Designing a minibinder against an ABC transporter ATP-binding protein

The target is an ABC transporter ATP-binding protein from Pseudomonadota.

Target sequence: MGISFFNVTFSYPSRSEQAILNVPEWQIHAGEHVLIQGPSGSGKTTFLKLIAGLLRPGTGAIKILGERIDKMSNSECDFFRARNIGYVFQNFNLIPYLNVIDNIRLAAKFANTAEDYNVDNEICNLLTTLNVEKNDWELSTRYLSYGQIQRVAIARAMINRPKIIIADEPTSSLDASNKKVFLDLLMSLVIKHKISLVLVSHDQSLSSYFGRVESFSDINIMKKNSQCL

Starting binder sequence: SPNDDLFSFIAHMERKGDYKASMMAVKLADINEIKDEEEKRYDAKYILRRLTKKEQEILKKFLKSPAVKIIYEVLEEVMKE

The predicted pose of the binder on its target:
Amino acid sequence: MGISFFNVTFSYPSRSEQAILNVPEWQIHAGEHVLIQGPSGSGKTTFLKLIAGLLRPGTGAIKILGERIDKMSNSECDFFRARNIGYVFQNFNLIPYLNVIDNIRLAAKFANTAEDYNVDNEICNLLTTLNVEKNDWELSTRYLSYGQIQRVAIARAMINRPKIIIADEPTSSLDASNKKVFLDLLMSLVIKHKISLVLVSHDQSLSSYFGRVESFSDINIMKKNSQCL
Amino acid sequence: SPNDDLFSFIAHMERKGDYKASMMAVKLADINEIKDEEEKRYDAKYILRRLTKKEQEILKKFLKSPAVKIIYEVLEEVMKE
């Protein structure tokens, strides 16, 4: 089992009468690749944060890989997320004071993942697969080209061998050619490693990359009188 | 960058071997880019509560720029809990 939501709601305290999310039932199976489409401000980022355990639901149950993450303690959830969920941020958010290797190693050290493999070898393997030039590996990330930044962000999301990757508007700032390169790389890796992918975007052109495409309005069931669409 | 103070804290804690605090601050850097102030404050509070008191005190010393003012204010609220 990959991800399941059952009767999940969420609202911010000052807007408790206008829930951001109402998800009666939603799931994906392990290894599925889903594009979720919807307008900006529809709650897609909040939905991903619930999957990642970066917010707690107001009501309902969230299972990730068979575990009720909504019932975990904060420390259990942080450890679970670090090992099982890779996150690709909209702005990638590489740390400019760290080099390429250290950006990726930080995620691995936090997750304490690899008592059973050499993390530095895995970093090198990922960077090679993603075609990041070896001469750039010890370069501060502030000097990278935009295309190299996205490749390092993918490597950071992948290093802990996650079962799930979530991506929040990862192509919104990319031109058409860089968008294609990013999606080709990401899709090839999630297919190869049998990783579940949840990508949210307002860009309708991405649908050709996914076998499962959903409208967020079919997932998030909002009351008619409180919608801002 | 509006996240320079957070990035400095991240690097500092990484050098100390406190990788939990470093990665939580990566999340704060993403949160600091949220436009809606209520969402930013709520999401930041959730993350900041995961830091120890010692880590919170160290973070406070790094948050000096106007660009992280909301994070600083929420941190002060959390530290009073």

All structures here are computer models, and the effects on binding are predicted from them rather than measured.

1. What do E33D, D43S and R50A do together? In the starting binder, Glu33 hydrogen-bonds to target Asn91, Asp43 bonds to target Tyr12 and Lys49, and Arg50 forms a salt bridge with target Asp78. The variant is predicted to bind much more weakly. Asp33 keeps its hydrogen bond, but Ser43 and Ala50 hardly reach the target. The lost salt bridges are a likely cause, though no single substitution can be blamed, and the start remains the parent sequence.

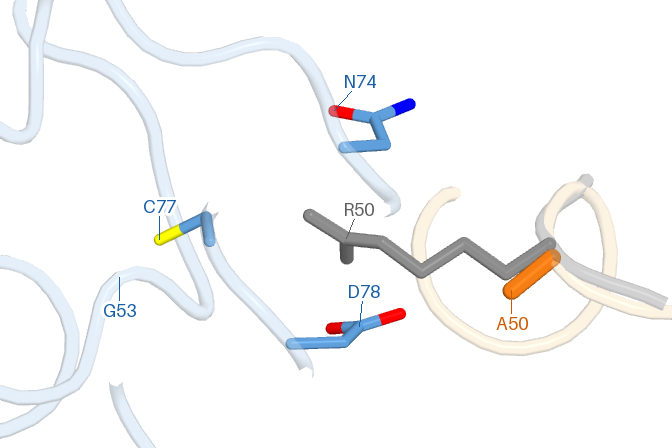
R50A is shown near target Asn74 and Asp78, with the old side chain in gray, the new one in orange and target residues in blue. These views use one predicted model apiece and draw its polar contacts as dashes; the discussion ignores those that don't recur across predictions.

2. How does the binder's third helix respond to Y42L, Y46E and I47V? Tyr42 rests on target Phe10, Tyr12, Pro13 and Leu55, Tyr46 lies along target Leu54, Leu55 and Arg56, and Ile47 grazes Leu54. The result is a large predicted loss. The variant cannot be placed reliably on the target, so its contacts are unknown, but a charged glutamate may suit the leucines poorly.

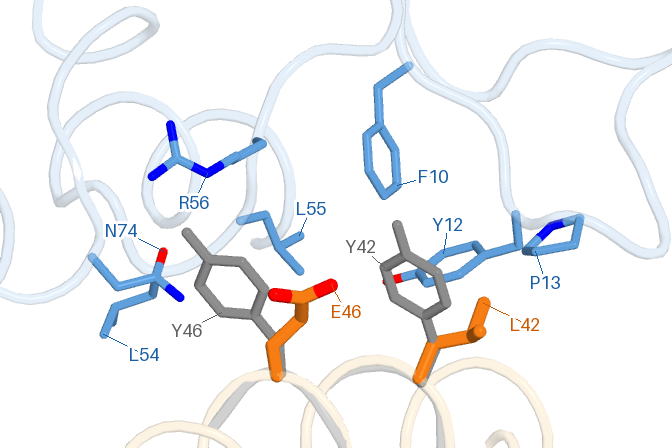
Y42L and Y46E are overlaid on the parent's pose, near target Tyr12, Leu54, Leu55 and Arg56.

3. What about Y19E, K20R and A29F in the second helix? Binder Tyr19 contacts target Leu106, Lys109 and Phe110, Lys20 leans on the same Phe110, and Ala29 just reaches target Asn93. This variant is expected to be a far weaker binder. Its position on the target is too uncertain for contacts to explain why.

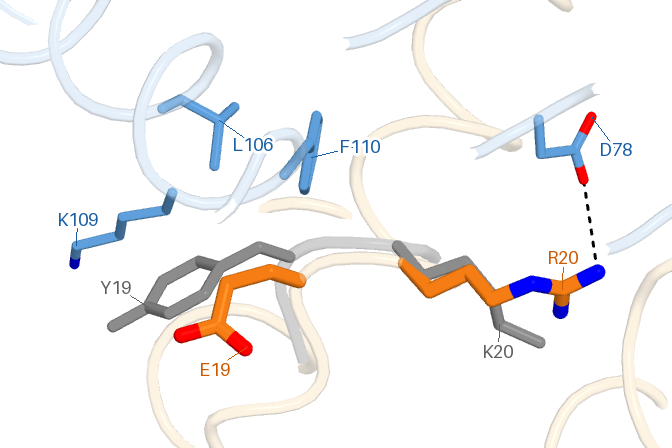
Y19E and K20R appear with target Asp78, Leu106, Lys109 and Phe110.

4. Binder Asp36, in a loop, forms a salt bridge with target Arg15. What happens when D36E keeps the charge and adds a methylene group? It is predicted to diminish binding sharply. No dependable model of the complex emerges, so the cause is unclear, although the loop may rely on aspartate's shorter reach.

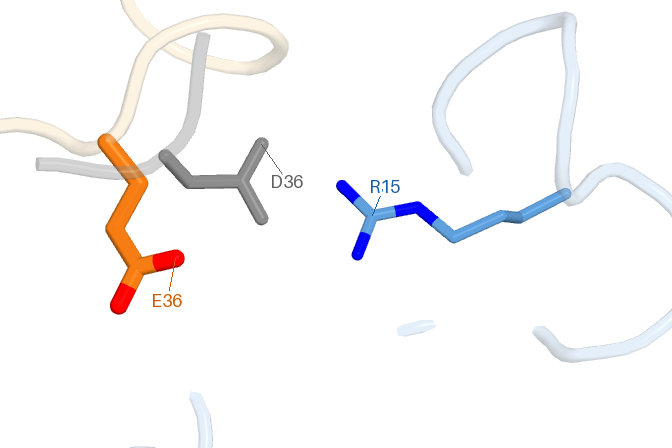
D36E is overlaid on the parent's pose beside target Arg15.

5. Does S8A matter in the first helix, where binder Ser8 only brushes target Tyr97? Predicted binding is essentially unchanged, and the substitution is not kept. Alanine makes the same glancing contact, suggesting that the hydroxyl contributes little.

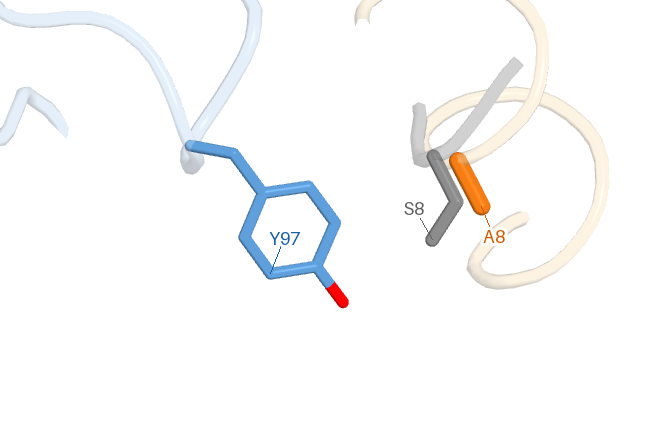
S8A is shown next to target Tyr97.

6. What follows from E38F in the third helix? Binder Glu38 lies against target Tyr12, hydrogen-bonds to the side chain and backbone of target Ser14, and pairs with target Arg15. The substitution is predicted to destabilize the complex greatly. The new contacts cannot be assigned, but a phenyl ring presumably leaves this polar loop without a bonding partner.

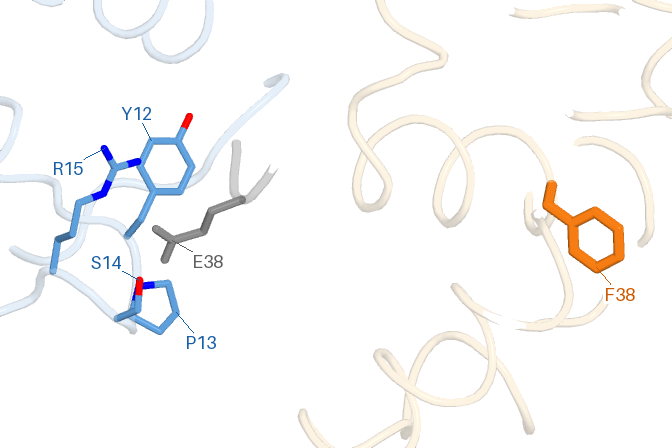
E38F is overlaid on the parent's pose with target Tyr12, Pro13, Ser14 and Arg15.

7. How does Y46D fare alone? Binder Tyr46 covers target Leu54 and Leu55 and hydrogen-bonds to target Arg56. The variant is predicted to bind far more weakly. Asp46 only skims target Leu54 and Asn74, and the binder's second helix loses some contacts too. A short, charged side chain probably makes a poor cover for the leucines, even with an arginine nearby.

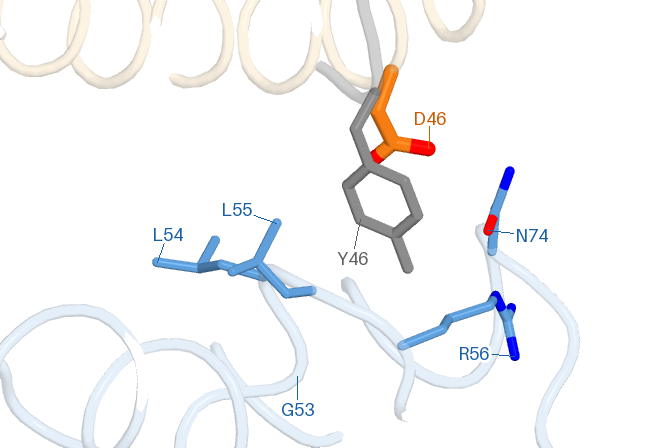
Y46D is shown among target Leu54, Leu55, Arg56 and Asn74.

8. What is the combined effect of K20L, V26M and A29S? Binder Lys20 and Val26 rest on target Phe110 and Ile95, respectively, while Ala29 sits at the edge of target Asn93. The predicted loss is large. Met26 and Ser29 both gain hydrogen bonds to Asn93, but Leu20 finds no lasting partner, and binder Met24 and Glu33 lose packing. The new bonds apparently fail to make up for this, and the parent sequence is still the starting one.

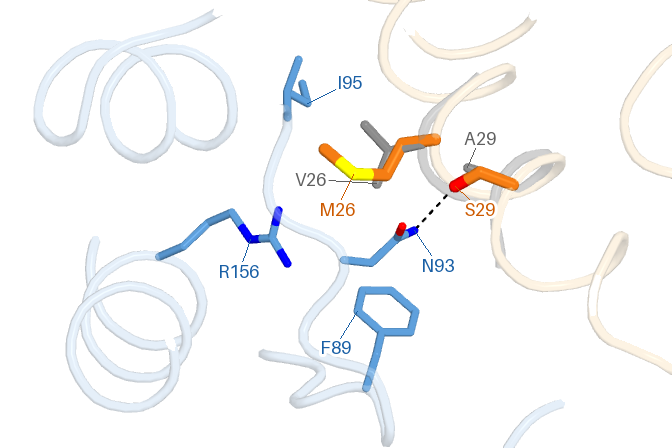
V26M and A29S appear with target Phe89, Asn93, Ile95 and Arg156.

9. Binder Glu14, in the first helix, lies against target Leu106. What does E14Y do there? It is predicted to boost binding greatly, and this variant becomes the parent sequence. Tyr14 packs against target Leu98, Asp102 and Leu106 and hydrogen-bonds to Asp102 and Arg105, while binder Asp4 and Ala11 gain contacts nearby. Tyrosine likely suits this mixed surface by offering a ring to the leucines and a hydroxyl to the charged residues.

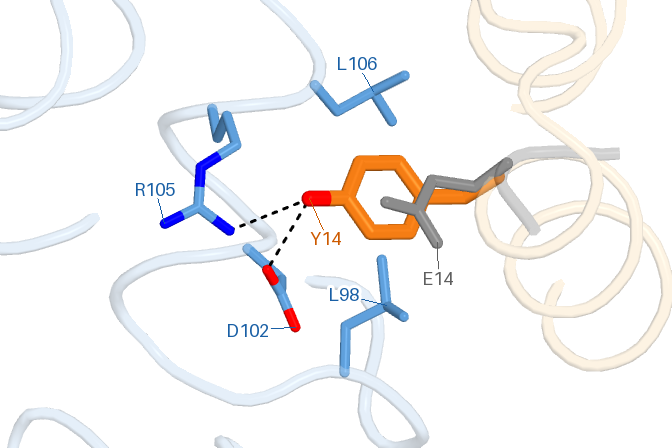
E14Y is shown with target Leu98, Asp102, Arg105 and Leu106.

10. How do F7L, D30Y and E39D affect the new parent sequence? Binder Phe7 spans target Ile95, Pro96 and Tyr97, Asp30 meets target Phe89, and Glu39 meets target Tyr12. The variant is expected to be a weaker binder and is set aside. Tyr30 adds contacts with target Leu54 and Asp168, and Asp39 pairs with target Arg15, but Leu7 no longer reaches Ile95. Losing the phenyl ring may outweigh the additions, though the effects cannot be separated.

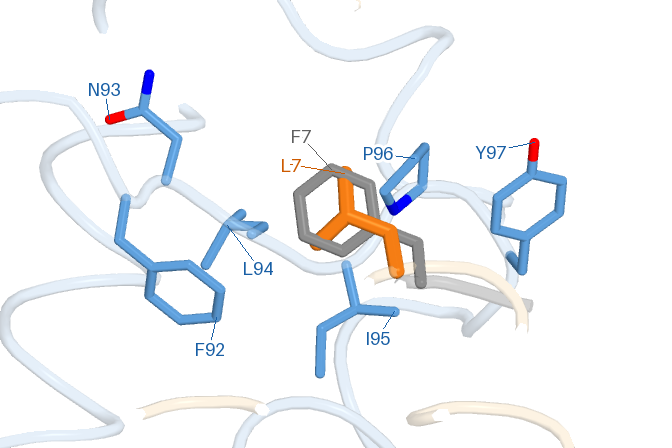
F7L is shown beside target Ile95, Pro96, Tyr97 and their neighbors.

11. What comes of S8K, K27Y and Y46M? Binder Ser8 grazes target Tyr97, Lys27 touches target Leu54 close to the like-charged Arg81, and Tyr46 rests on target Leu54 and Arg56. The variant is predicted to bind more tightly, and all three substitutions enter the parent sequence. Lys8 lies against Tyr97, Tyr27 nestles among target Leu54, Arg81, Tyr87 and Phe89, and Met46 covers target Leu55. Broader packing and relief of charge repulsion at position 27 plausibly help, but the credit belongs to the set.

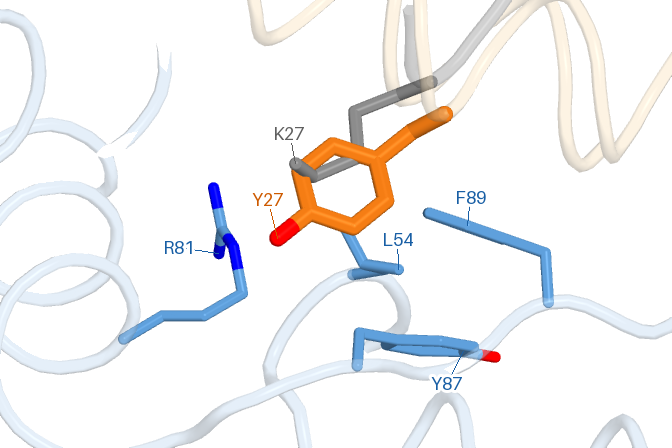
K27Y is shown among target Leu54, Arg81, Tyr87 and Phe89.

12. Binder Tyr42 still contacts target Phe10, Tyr12, Pro13 and Leu55. What happens when Y42A removes its ring? Predicted binding stays about level, and the parent sequence keeps tyrosine. Ala42 retains only the Tyr12 contact, so the contacts do not explain the result. A side chain can apparently touch a broad surface while contributing little.

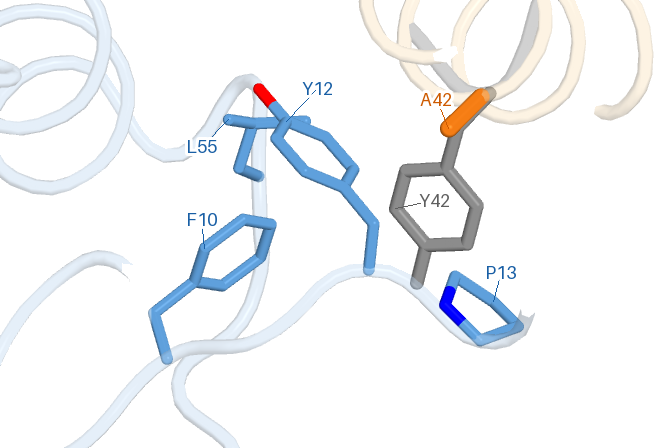
Y42A appears with target Phe10, Tyr12, Pro13 and Leu55.

13. What does M24E do in the second helix, where binder Met24 scarcely reaches target Asp78 and Arg81? There is no clear predicted gain or loss, so methionine stays. Glu24 forms a salt bridge with Arg81 but also approaches the negative Asp78, and the attraction and repulsion may cancel.

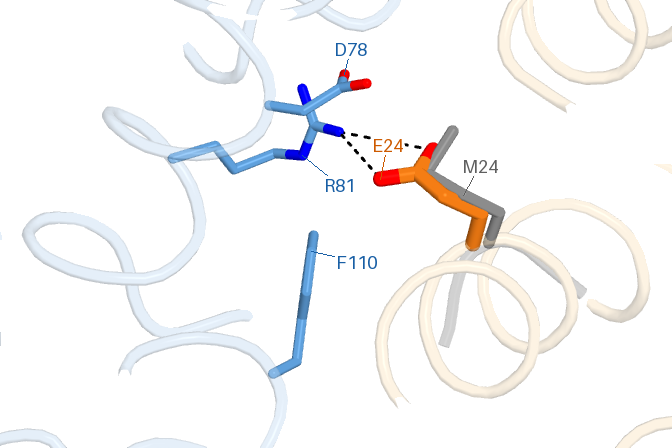
M24E is shown near target Asp78, Arg81 and Phe110.

14. How does the complex respond to D43E? Binder Asp43 hydrogen-bonds to target Tyr12, pairs with target Lys49 and touches target Leu55. The variant is predicted to bind about as well as the parent sequence and is not carried forward. Glu43 preserves these interactions, with some reshuffling around it, which suggests room for either acid.

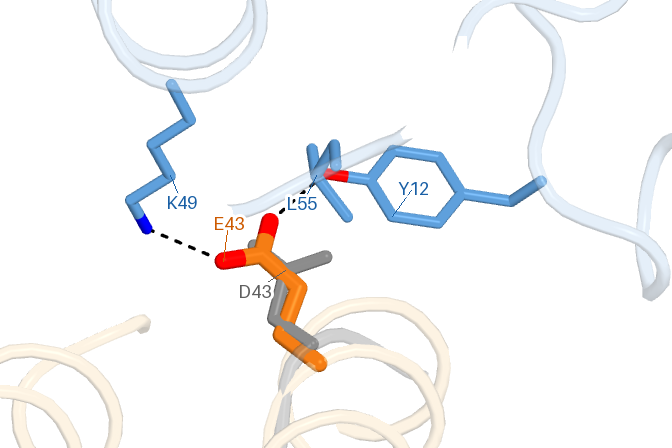
D43E is shown with target Tyr12, Lys49 and Leu55.

15. What results from D4Q, M23L and E38Q? Binder Asp4 hydrogen-bonds to target Tyr97, Met23 lies on target Leu106, Ala107 and Phe110, and Glu38 contacts target Ser14 and Arg15. The predicted stability of the complex hardly moves, and none is adopted. Gln4 keeps the Tyr97 bond, Leu23 holds only Leu106, and Gln38 hydrogen-bonds to both Ser14 and Arg15. Taken with E38F, this hints that position 38 needs hydrogen bonding more than charge.

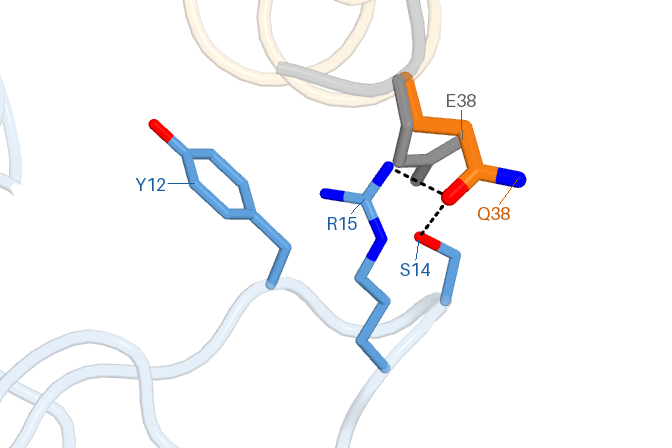
E38Q appears beside target Tyr12, Ser14 and Arg15.

16. Binder Tyr19 now rests against target Lys109 and Phe110. What happens when Y19F removes its hydroxyl? The variant is expected to be a comparable binder, and the parent sequence stands. Phe19 makes the same contacts, so the ring probably does the work in this background.

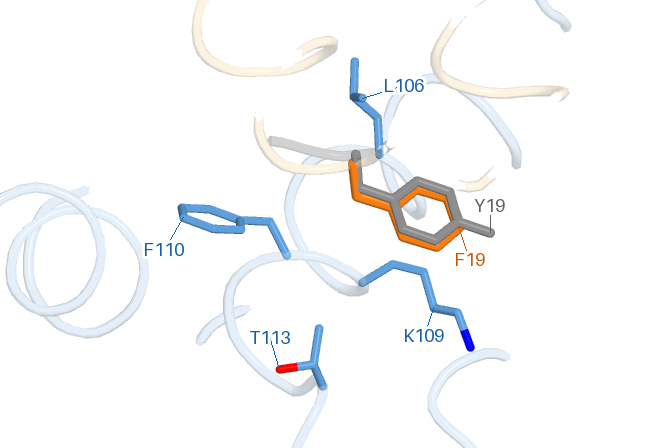
Y19F is shown with target Leu106, Lys109, Phe110 and Thr113.

The best design overall is variant 11, which carries S8K, E14Y, K27Y and Y46M and is predicted to bind far more tightly than the start.

Final binder sequence: SPNDDLFKFIAHMYRKGDYKASMMAVYLADINEIKDEEEKRYDAKMILRRLTKKEQEILKKFLKSPAVKIIYEVLEEVMKE

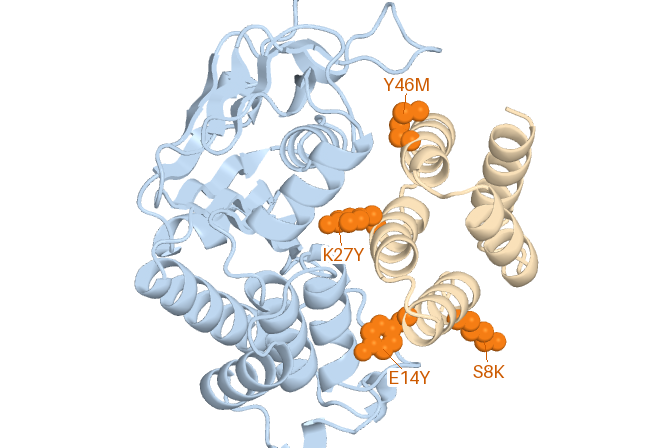
The final complex is shown with the target in pale blue, the binder in pale orange and the side chains that differ from the start as orange spheres.

What does this target want from a binder? The predictions most clearly favor tyrosine at binder position 14, where it can pack against target Leu98 and Leu106 while bonding to Asp102 and Arg105. They also favor a large, uncharged side chain at 46, tyrosine or methionine, beside target Leu54 and Leu55. Combined substitutions give less direct support to Tyr27, Lys8, Phe7 and an aromatic ring at 19.

Among the binder's polar positions, the predictions favor aspartate at 36 facing target Arg15, and glutamate or glutamine at 38 facing target Ser14. An acid at 43 for target Lys49 and arginine at 50 for target Asp78 also look worth keeping, though they are only removed together. Positions 24 and 42 tolerate the replacements tried. The substitutions to avoid on these predictions are an acid at 46, phenylalanine at 38 and even the seemingly mild glutamate at 36.